An arginine on one of the target's loops offers a binder a positive charge, several hydrogen-bond donors and a long stem to lie against. Nearby strands supply oily and aromatic side chains. The target is the YcgL domain-containing protein BFR57_06410 from Idiomarinaceae, and the binder is a 126-residue nanobody. All structures and binding outcomes here come from computation, not experiment.

Target sequence: MLCDVFKSSKKSDTYLYLPLGSEFDELPEALVNHFGTPQKIMTINLDKRDQLARISVEELKQHLVEPGYYLQLPPQQESML

Starting nanobody: QVQLVESGGGLVQAGGSLRLSCAASGRTFNTNGMGWFRQAQGKEREFVATIRLSDGNTYYTNSVKGRFTISRDDATNTVYLQMNSLKPEDTAIYYCAAVVILPGETVQYEDNAKYWGQGTQVTVSS

Modelled complex:
Amino acid sequence: MLCDVFKSSKKSDTYLYLPLGSEFDELPEALVNHFGTPQKIMTINLDKRDQLARISVEELKQHLVEPGYYLQLPPQQESML
Amino acid sequence: QVQLVESGGGLVQAGGSLRLSCAASGRTFNTNGMGWFRQAQGKEREFVATIRLSDGNTYYTNSVKGRFTISRDDATNTVYLQMNSLKPEDTAIYYCAAVVILPGETVQYEDNAKYWGQGTQVTVSS
Repeated sequence: MLCDVFKSSKKSDTYLYLPLGSEFDELPEALVNHFGTPQKIMTINLDKRDQLARISVEELKQHLVEPGYYLQLPPQQESML
Repeated sequence: QVQLVESGGGLVQAGGSLRLSCAASGRTFNTNGMGWFRQAQGKEREFVATIRLSDGNTYYTNSVKGRFTISRDDATNTVYLQMNSLKPEDTAIYYCAAVVILPGETVQYEDNAKYWGQGTQVTVSS
């Protein structure tokens, strides 16, 4: 499964994962408006990866089937330290 | 447009050291890191080490941790890989790459790389 990765123009460190061939403008209007102009940064082959960042490859594949995308938000700075 | 030029490869005895350099010229769009991959004969190209340009955070494949150190000189736009305690298993073509490091990633794959150098051979003899 090939997956396109887009960076948000409006939201810092915010990324959108789409199946190859899916169109950004066909996503829910609220998502499109909040994400802004998408910048395609890479295409990944999920079948050649053993791991991915904060989500497993298997879990990402599920999101790419239903609802057809995965939105990755920046890590929240917890009240730490 | 983007050019990555590796240097410093060669032949070295096991236990020896080498320092690879990668000079970057031109403008890299949509990349936030630089680093090194390697390809041994008959194997797929694998991640070795990367450095995130914004904060200097470094990432290593497990087999090189403690032996290899990636560093950067902003003044010369050059990235280095100091390779110590070299083993025959480190023998490979070493490629410089300009990469996208996704949030939370601690390892990278070939598809993280948008720009590649031509490679430099490192051979470690026993």

Residues are numbered sequentially along each chain, not by an antibody scheme. That arginine is the target's Arg49, initially met by Glu105, Tyr109, Asp111 and Asn112 of the binder's CDR3 loop. Val100, Leu102 and Pro103, also in CDR3, rest on the target's strands. Each variant is built on and compared with the best design so far, called the template. Swaps are always in the binder.

The first variant changes phenylalanine 29 to serine in CDR1 and glutamine 108 to leucine in CDR3. Neither holds a steady contact with the target. The variant is a better predicted binder and becomes the template. The new side chains also stay off the target, while Glu105 stops resting on target Ala53 and Asn112 on target Met42, so the contacts do not explain the gain.

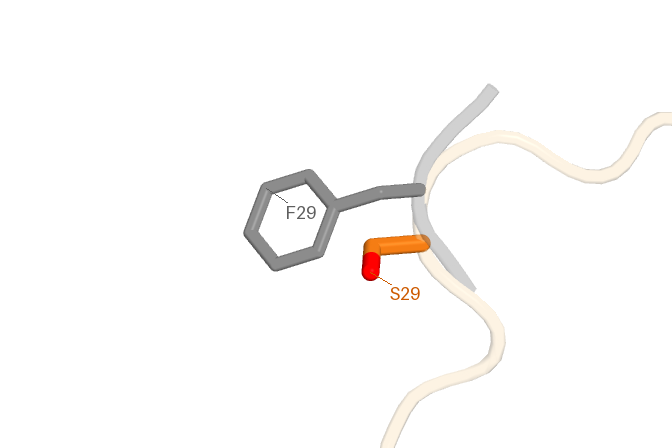
Phenylalanine 29 to serine, with the old side chain gray and the new one orange; target residues, blue in close-ups, are too distant to appear. These views use one predicted model apiece and draw its polar contacts as dashes; the text goes by what most predictions agree on, which may be fewer bonds.

Next come leucine 53 to tryptophan in CDR2 and isoleucine 101 to phenylalanine in CDR3, again at positions without steady contacts. The modelled interface improves, and both swaps are kept. Neither ring settles on the target, but Tyr109 now leans on target Gln51 and Leu102 leaves target Tyr15. The larger side chains may act indirectly by adjusting the loops.

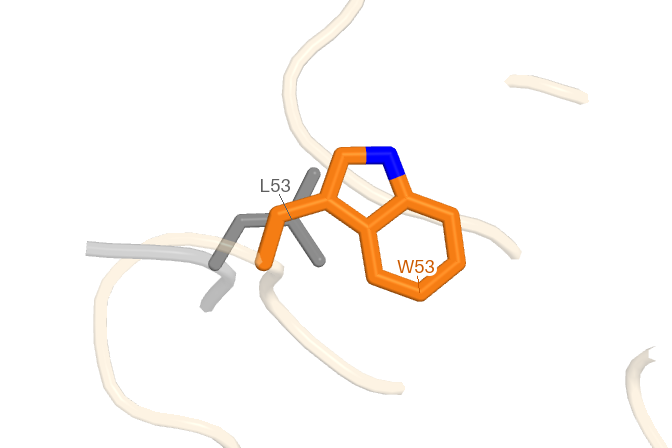
Leucine 53 to tryptophan, with no target residue near enough to draw.

Glycine 104 to proline is paired with asparagine 112 to serine. The glycine grazes target Ala53, and the asparagine hydrogen-bonds to target Arg49. This pair is predicted to be very harmful, leaving no reliable binding arrangement. Proline may forbid a backbone shape that glycine allows, or serine may be too short to reach the arginine.

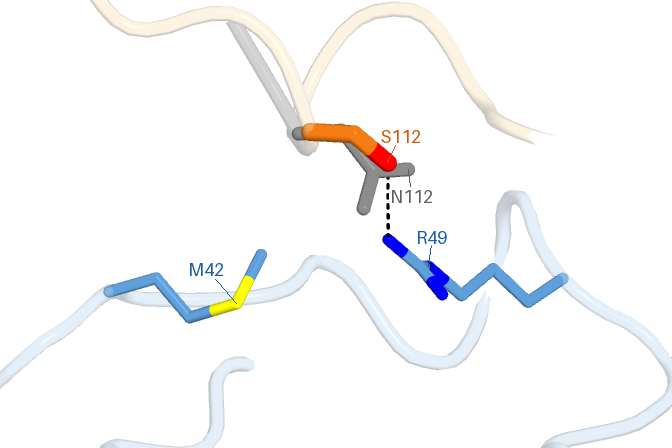
Asparagine 112 to serine, beside target Met42 and Arg49.

Another variant changes valine 100 to tyrosine and proline 103 to threonine. The valine lies against target Ile41 and Met42, the proline against target Tyr15 and Arg54. The modelled interaction gets weaker. Tyr100 keeps the valine's partners and hydrogen-bonds to target Tyr15, but Thr103 trades both of the proline's partners for target Pro75, and Tyr109 loses target Gln51. Giving up the proline's fit and rigidity may cost more than the new bond returns.

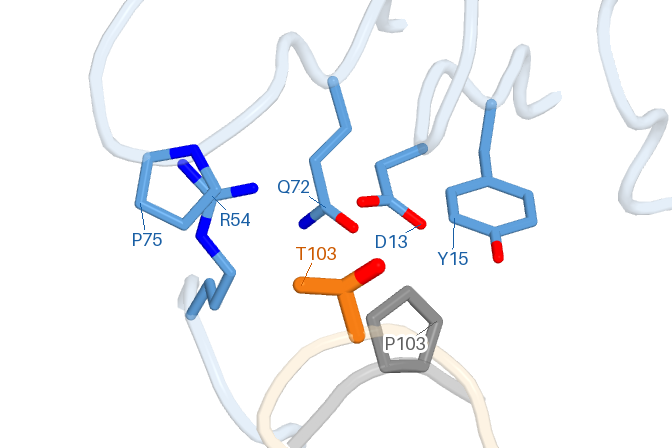
Proline 103 to threonine, among target Asp13, Tyr15, Arg54, Gln72 and Pro75.

Valine 100 to isoleucine enlarges that same side chain over target Ile41 and Met42, while valine 107 to proline replaces one that just brushes target Gln51. The result is a much poorer predicted binder that finds no dependable pose. Since even tyrosine at 100 allowed a pose, a proline distorting CDR3 is the likelier cause, though neither swap is tried alone.

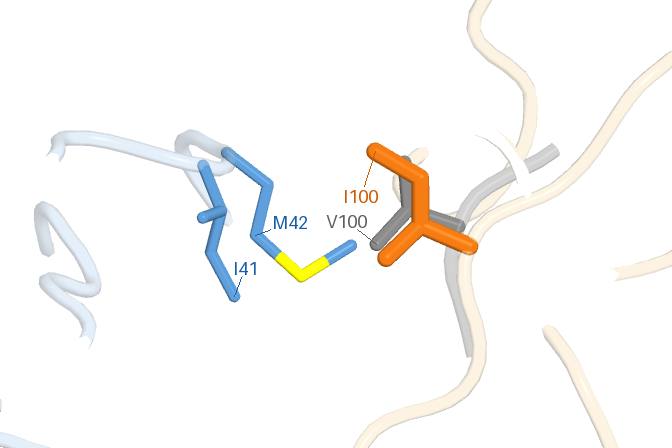
Valine 100 to isoleucine, next to target Ile41 and Met42.

Asparagine 112 to aspartate and lysine 114 to phenylalanine alter two hydrogen-bonding residues, whose partners are target Arg49 and the backbone of target Ile41, respectively. The modelled interface deteriorates sharply, and the nanobody cannot be placed with confidence. Aspartate might seem suited to arginine, but it could crowd negative charge beside Asp111, and a phenylalanine ring cannot donate a hydrogen bond as lysine can.

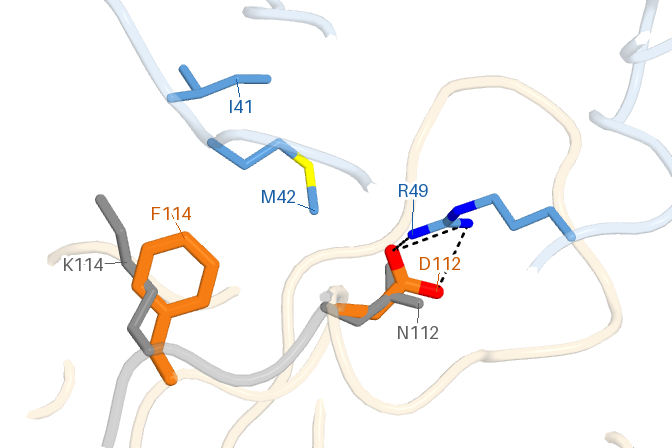
Asparagine 112 to aspartate and lysine 114 to phenylalanine, with target Ile41, Met42 and Arg49.

Leucine 102, which rests on target Met42, now goes to phenylalanine, and proline 103, against target Tyr15 and Arg54, to aspartate. Predicted binding is far weaker, with no trustworthy pose. The ring may be too bulky, or the charged aspartate may sit badly on a tyrosine face, even with an arginine nearby.

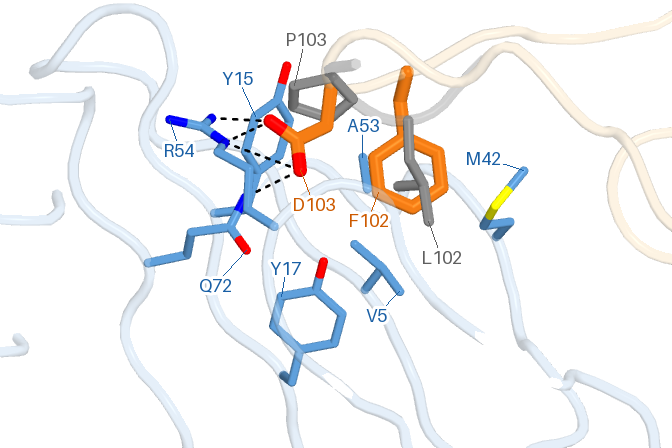
Leucine 102 to phenylalanine and proline 103 to aspartate, amid target Val5, Tyr15, Tyr17, Met42, Ala53, Arg54 and Gln72.

The next swaps are glutamate 105 to aspartate and aspartate 111 to histidine. Both original acids form salt bridges with target Arg49. Asp111 also lies against that residue and target Ile44, and hydrogen-bonds to the backbone of target Asn45. The pair is predicted to be severely harmful, and no convincing complex emerges. Shortening one acid and removing the other probably undoes the grip on the arginine.

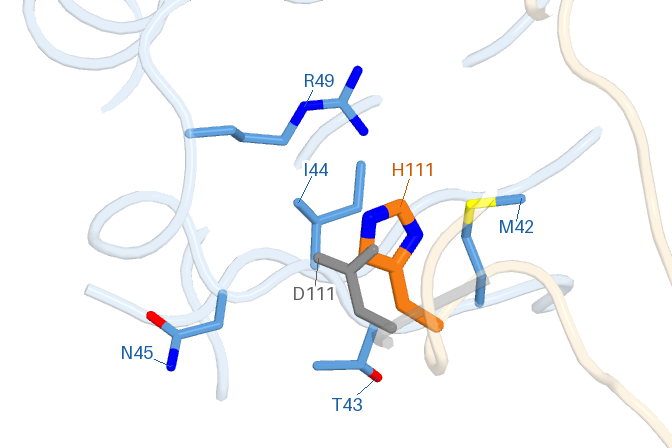
Aspartate 111 to histidine, near target Met42, Thr43, Ile44, Asn45 and Arg49.

Glutamate 105 to aspartate returns, this time with valine 107 to arginine, replacing the bridge to target Arg49 and the light touch on target Gln51. The modelled interaction gets much weaker. Arg107 forms a salt bridge with target Asp50, but Asp105 only skims target Ala53, and Tyr109 loses target Gln51. Aspartate, one carbon shorter than glutamate, apparently cannot reach Arg49, and the new bridge does not seem to compensate.

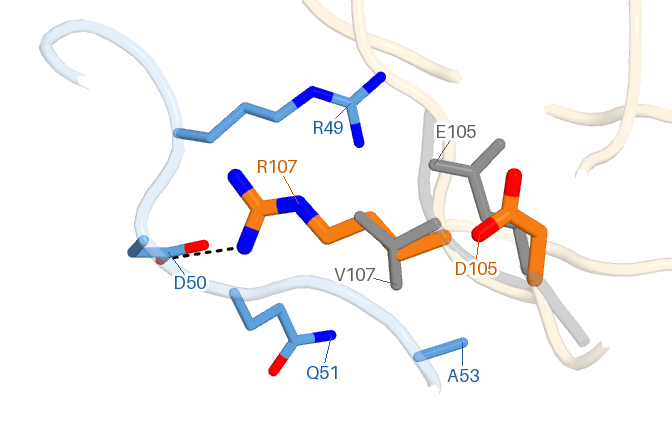
Glutamate 105 to aspartate and valine 107 to arginine, with target Arg49, Asp50, Gln51 and Ala53.

Asparagine 30 to aspartate in CDR1 comes with glycine 104 to aspartate. In the template the asparagine has no steady contact, and the glycine hardly meets target Ala53. This variant is a better predicted binder and takes over as the template. Asp104 makes a salt bridge with target Arg54, Val107 settles against target Gln51, and Asp30 has no steady partner. Engaging a second arginine while keeping the first is the likely benefit, although the two swaps are not separated.

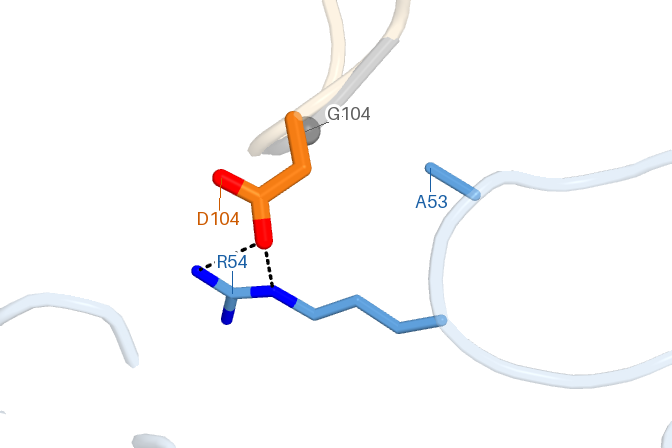
Glycine 104 to aspartate, beside target Ala53 and Arg54.

Leucine 102 to isoleucine and proline 103 to glutamine revisit the residues lying on target Met42 and on target Tyr15 and Arg54. The modelled interface deteriorates. Yet Ile102 touches target Tyr15, Ile41 and Met42, while Gln103 meets target Tyr15, Gln72 and Pro75 and hydrogen-bonds to Gln72 and the target's backbone at Asp13, Gln72 and Leu73. More contacts need not mean a better design: position 103 has lost target Arg54 and, perhaps, useful stiffness.

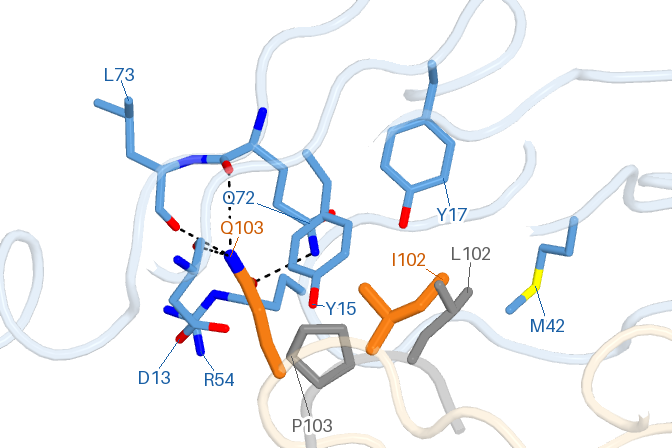
Proline 103 to glutamine and leucine 102 to isoleucine, among target Asp13, Tyr15, Tyr17, Met42, Arg54, Gln72 and Leu73.

Asparagine 32 to lysine in CDR1 and aspartate 55 to asparagine in CDR2 change residues with no steady hold on the target. Together they are predicted to be very harmful. The new residues make no steady contact either, but the pose shifts, parting Val107 from target Gln51 and Lys114 from the backbone of target Ile41. Both swaps make the binder more positive, which may suit an arginine-bearing site poorly, though the contacts leave the cause open.

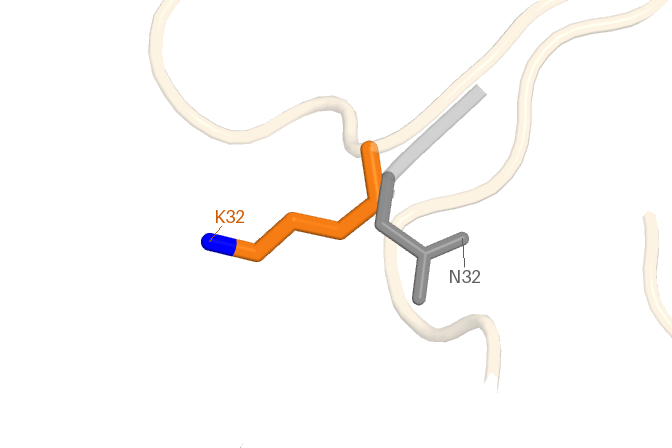
Asparagine 32 to lysine, with the old binder laid onto the new pose and no target residue close enough to show.

Proline 103 to asparagine accompanies glutamate 105 to arginine. The proline sits against target Tyr15 and Arg54, and the glutamate pairs with target Arg49. A far poorer predicted binder results, without a credible pose. The charge reversal probably turns attraction into repulsion, and the loop again loses its proline.

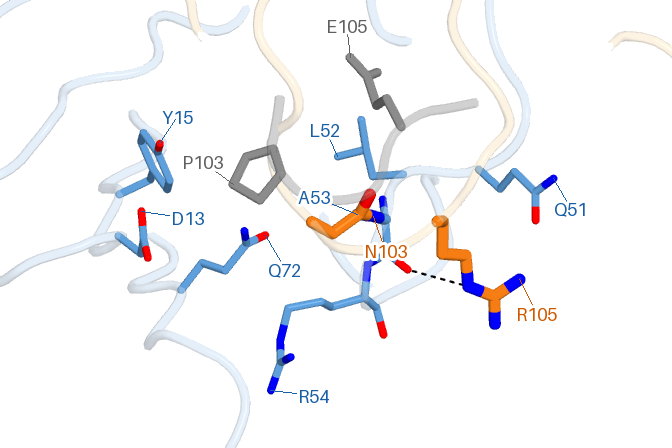
Proline 103 to asparagine and glutamate 105 to arginine, with target Asp13, Tyr15, Gln51, Leu52, Ala53, Arg54 and Gln72.

Aspartate 104 to threonine replaces the partner of target Arg54, and tyrosine 109 to aspartate replaces the ring lying on target Arg49 and Gln51. The modelled interaction weakens greatly, and the docking becomes uncertain. Threonine cannot form a salt bridge, while the small Asp109 lacks a broad face and may be repelled by target Asp50.

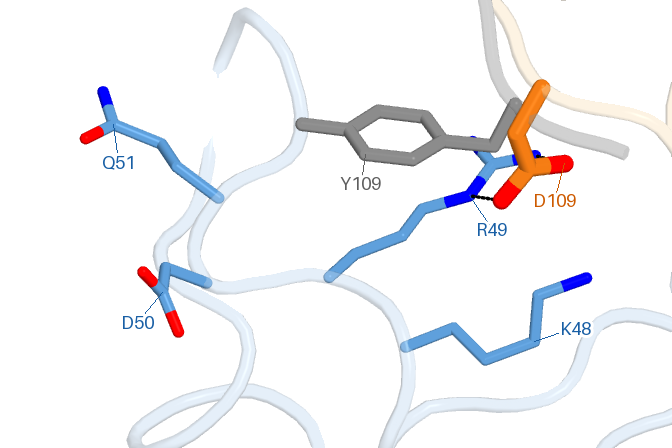
Tyrosine 109 to aspartate, by target Lys48, Arg49, Asp50 and Gln51.

Tyrosine 109 to leucine is combined with aspartate 111 to leucine. Both original residues touch target Arg49, with the tyrosine also on target Gln51 and the aspartate on target Ile44 and the Asn45 backbone. The modelled interface deteriorates badly, yielding no reliable pose. Leucine offers oily bulk, but presumably cannot stand in for a flat ring or a charged hydrogen-bond acceptor.

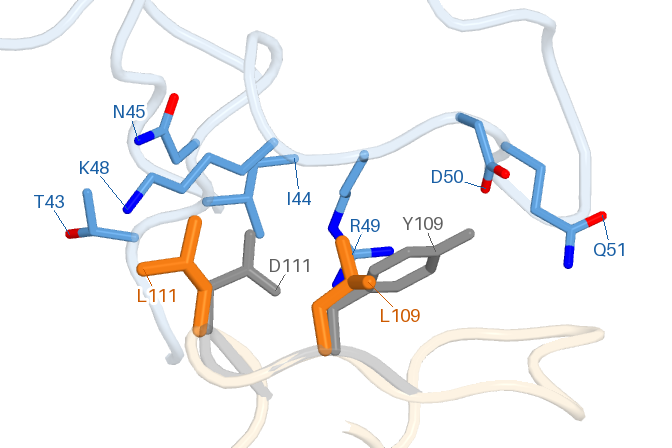
Aspartate 111 to leucine and tyrosine 109 to leucine, laid onto the earlier design's pose, with target Thr43, Ile44, Asn45, Lys48, Arg49, Asp50 and Gln51.

Glutamate 105 to aspartate and tyrosine 109 to leucine leave Asp111 in place while changing the other bridge to target Arg49 and the ring over target Arg49 and Gln51. This too is a much poorer predicted binder, with no settled placement. Asp111 evidently cannot make up for a shortened acid and a missing ring together.

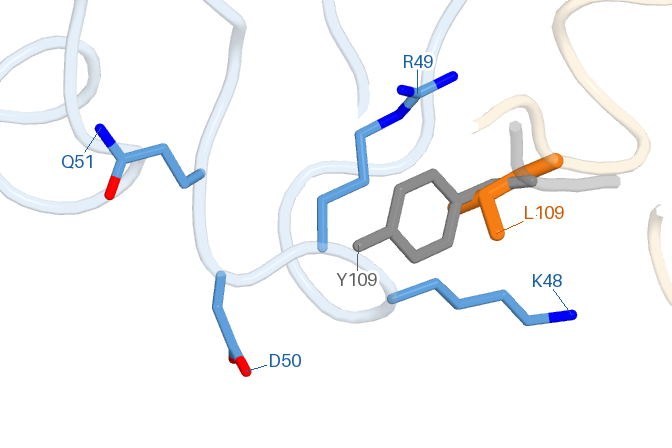
Tyrosine 109 to leucine, near target Lys48, Arg49, Asp50 and Gln51.

The best design overall carries Ser29, Asp30, Trp53, Phe101, Asp104 and Leu108. It is a far better predicted binder than the starting nanobody, though its modelled interface is only moderately confident.

Final nanobody: QVQLVESGGGLVQAGGSLRLSCAASGRTSDTNGMGWFRQAQGKEREFVATIRWSDGNTYYTNSVKGRFTISRDDATNTVYLQMNSLKPEDTAIYYCAAVVFLPDETVLYEDNAKYWGQGTQVTVSS

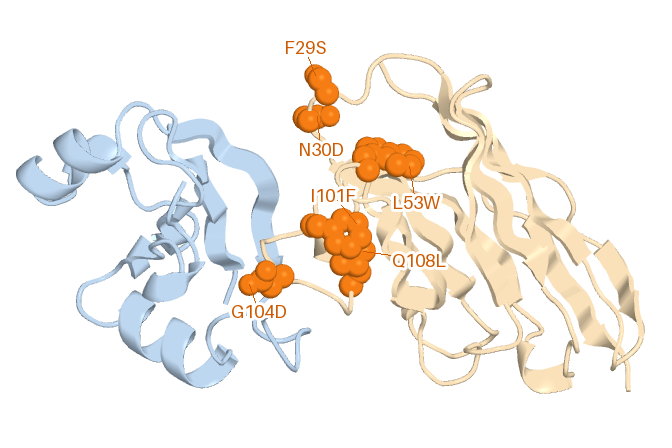
The final complex, with the target pale blue, the binder pale orange and the side chains that differ from the start as orange spheres.

Because the swaps come in pairs, the preference at any one position is an inference. The predictions favor a CDR3 that surrounds target Arg49 with a full-length glutamate at 105, an aspartate at 111, a neutral hydrogen-bonding asparagine at 112 and a tyrosine ring at 109. They favor another acid at 104 for target Arg54, with proline at 103 against that arginine and target Tyr15. Modest oily side chains complete the fit, Val100 and Leu102 on target Met42 and Val107 on target Gln51, while Lys114 bonds to the backbone of target Ile41. They disfavor shortening or removing the acids facing the arginines, adding positive charge, replacing Pro103 or Tyr109, and putting proline at 104 or 107, even where a variant gains contacts elsewhere.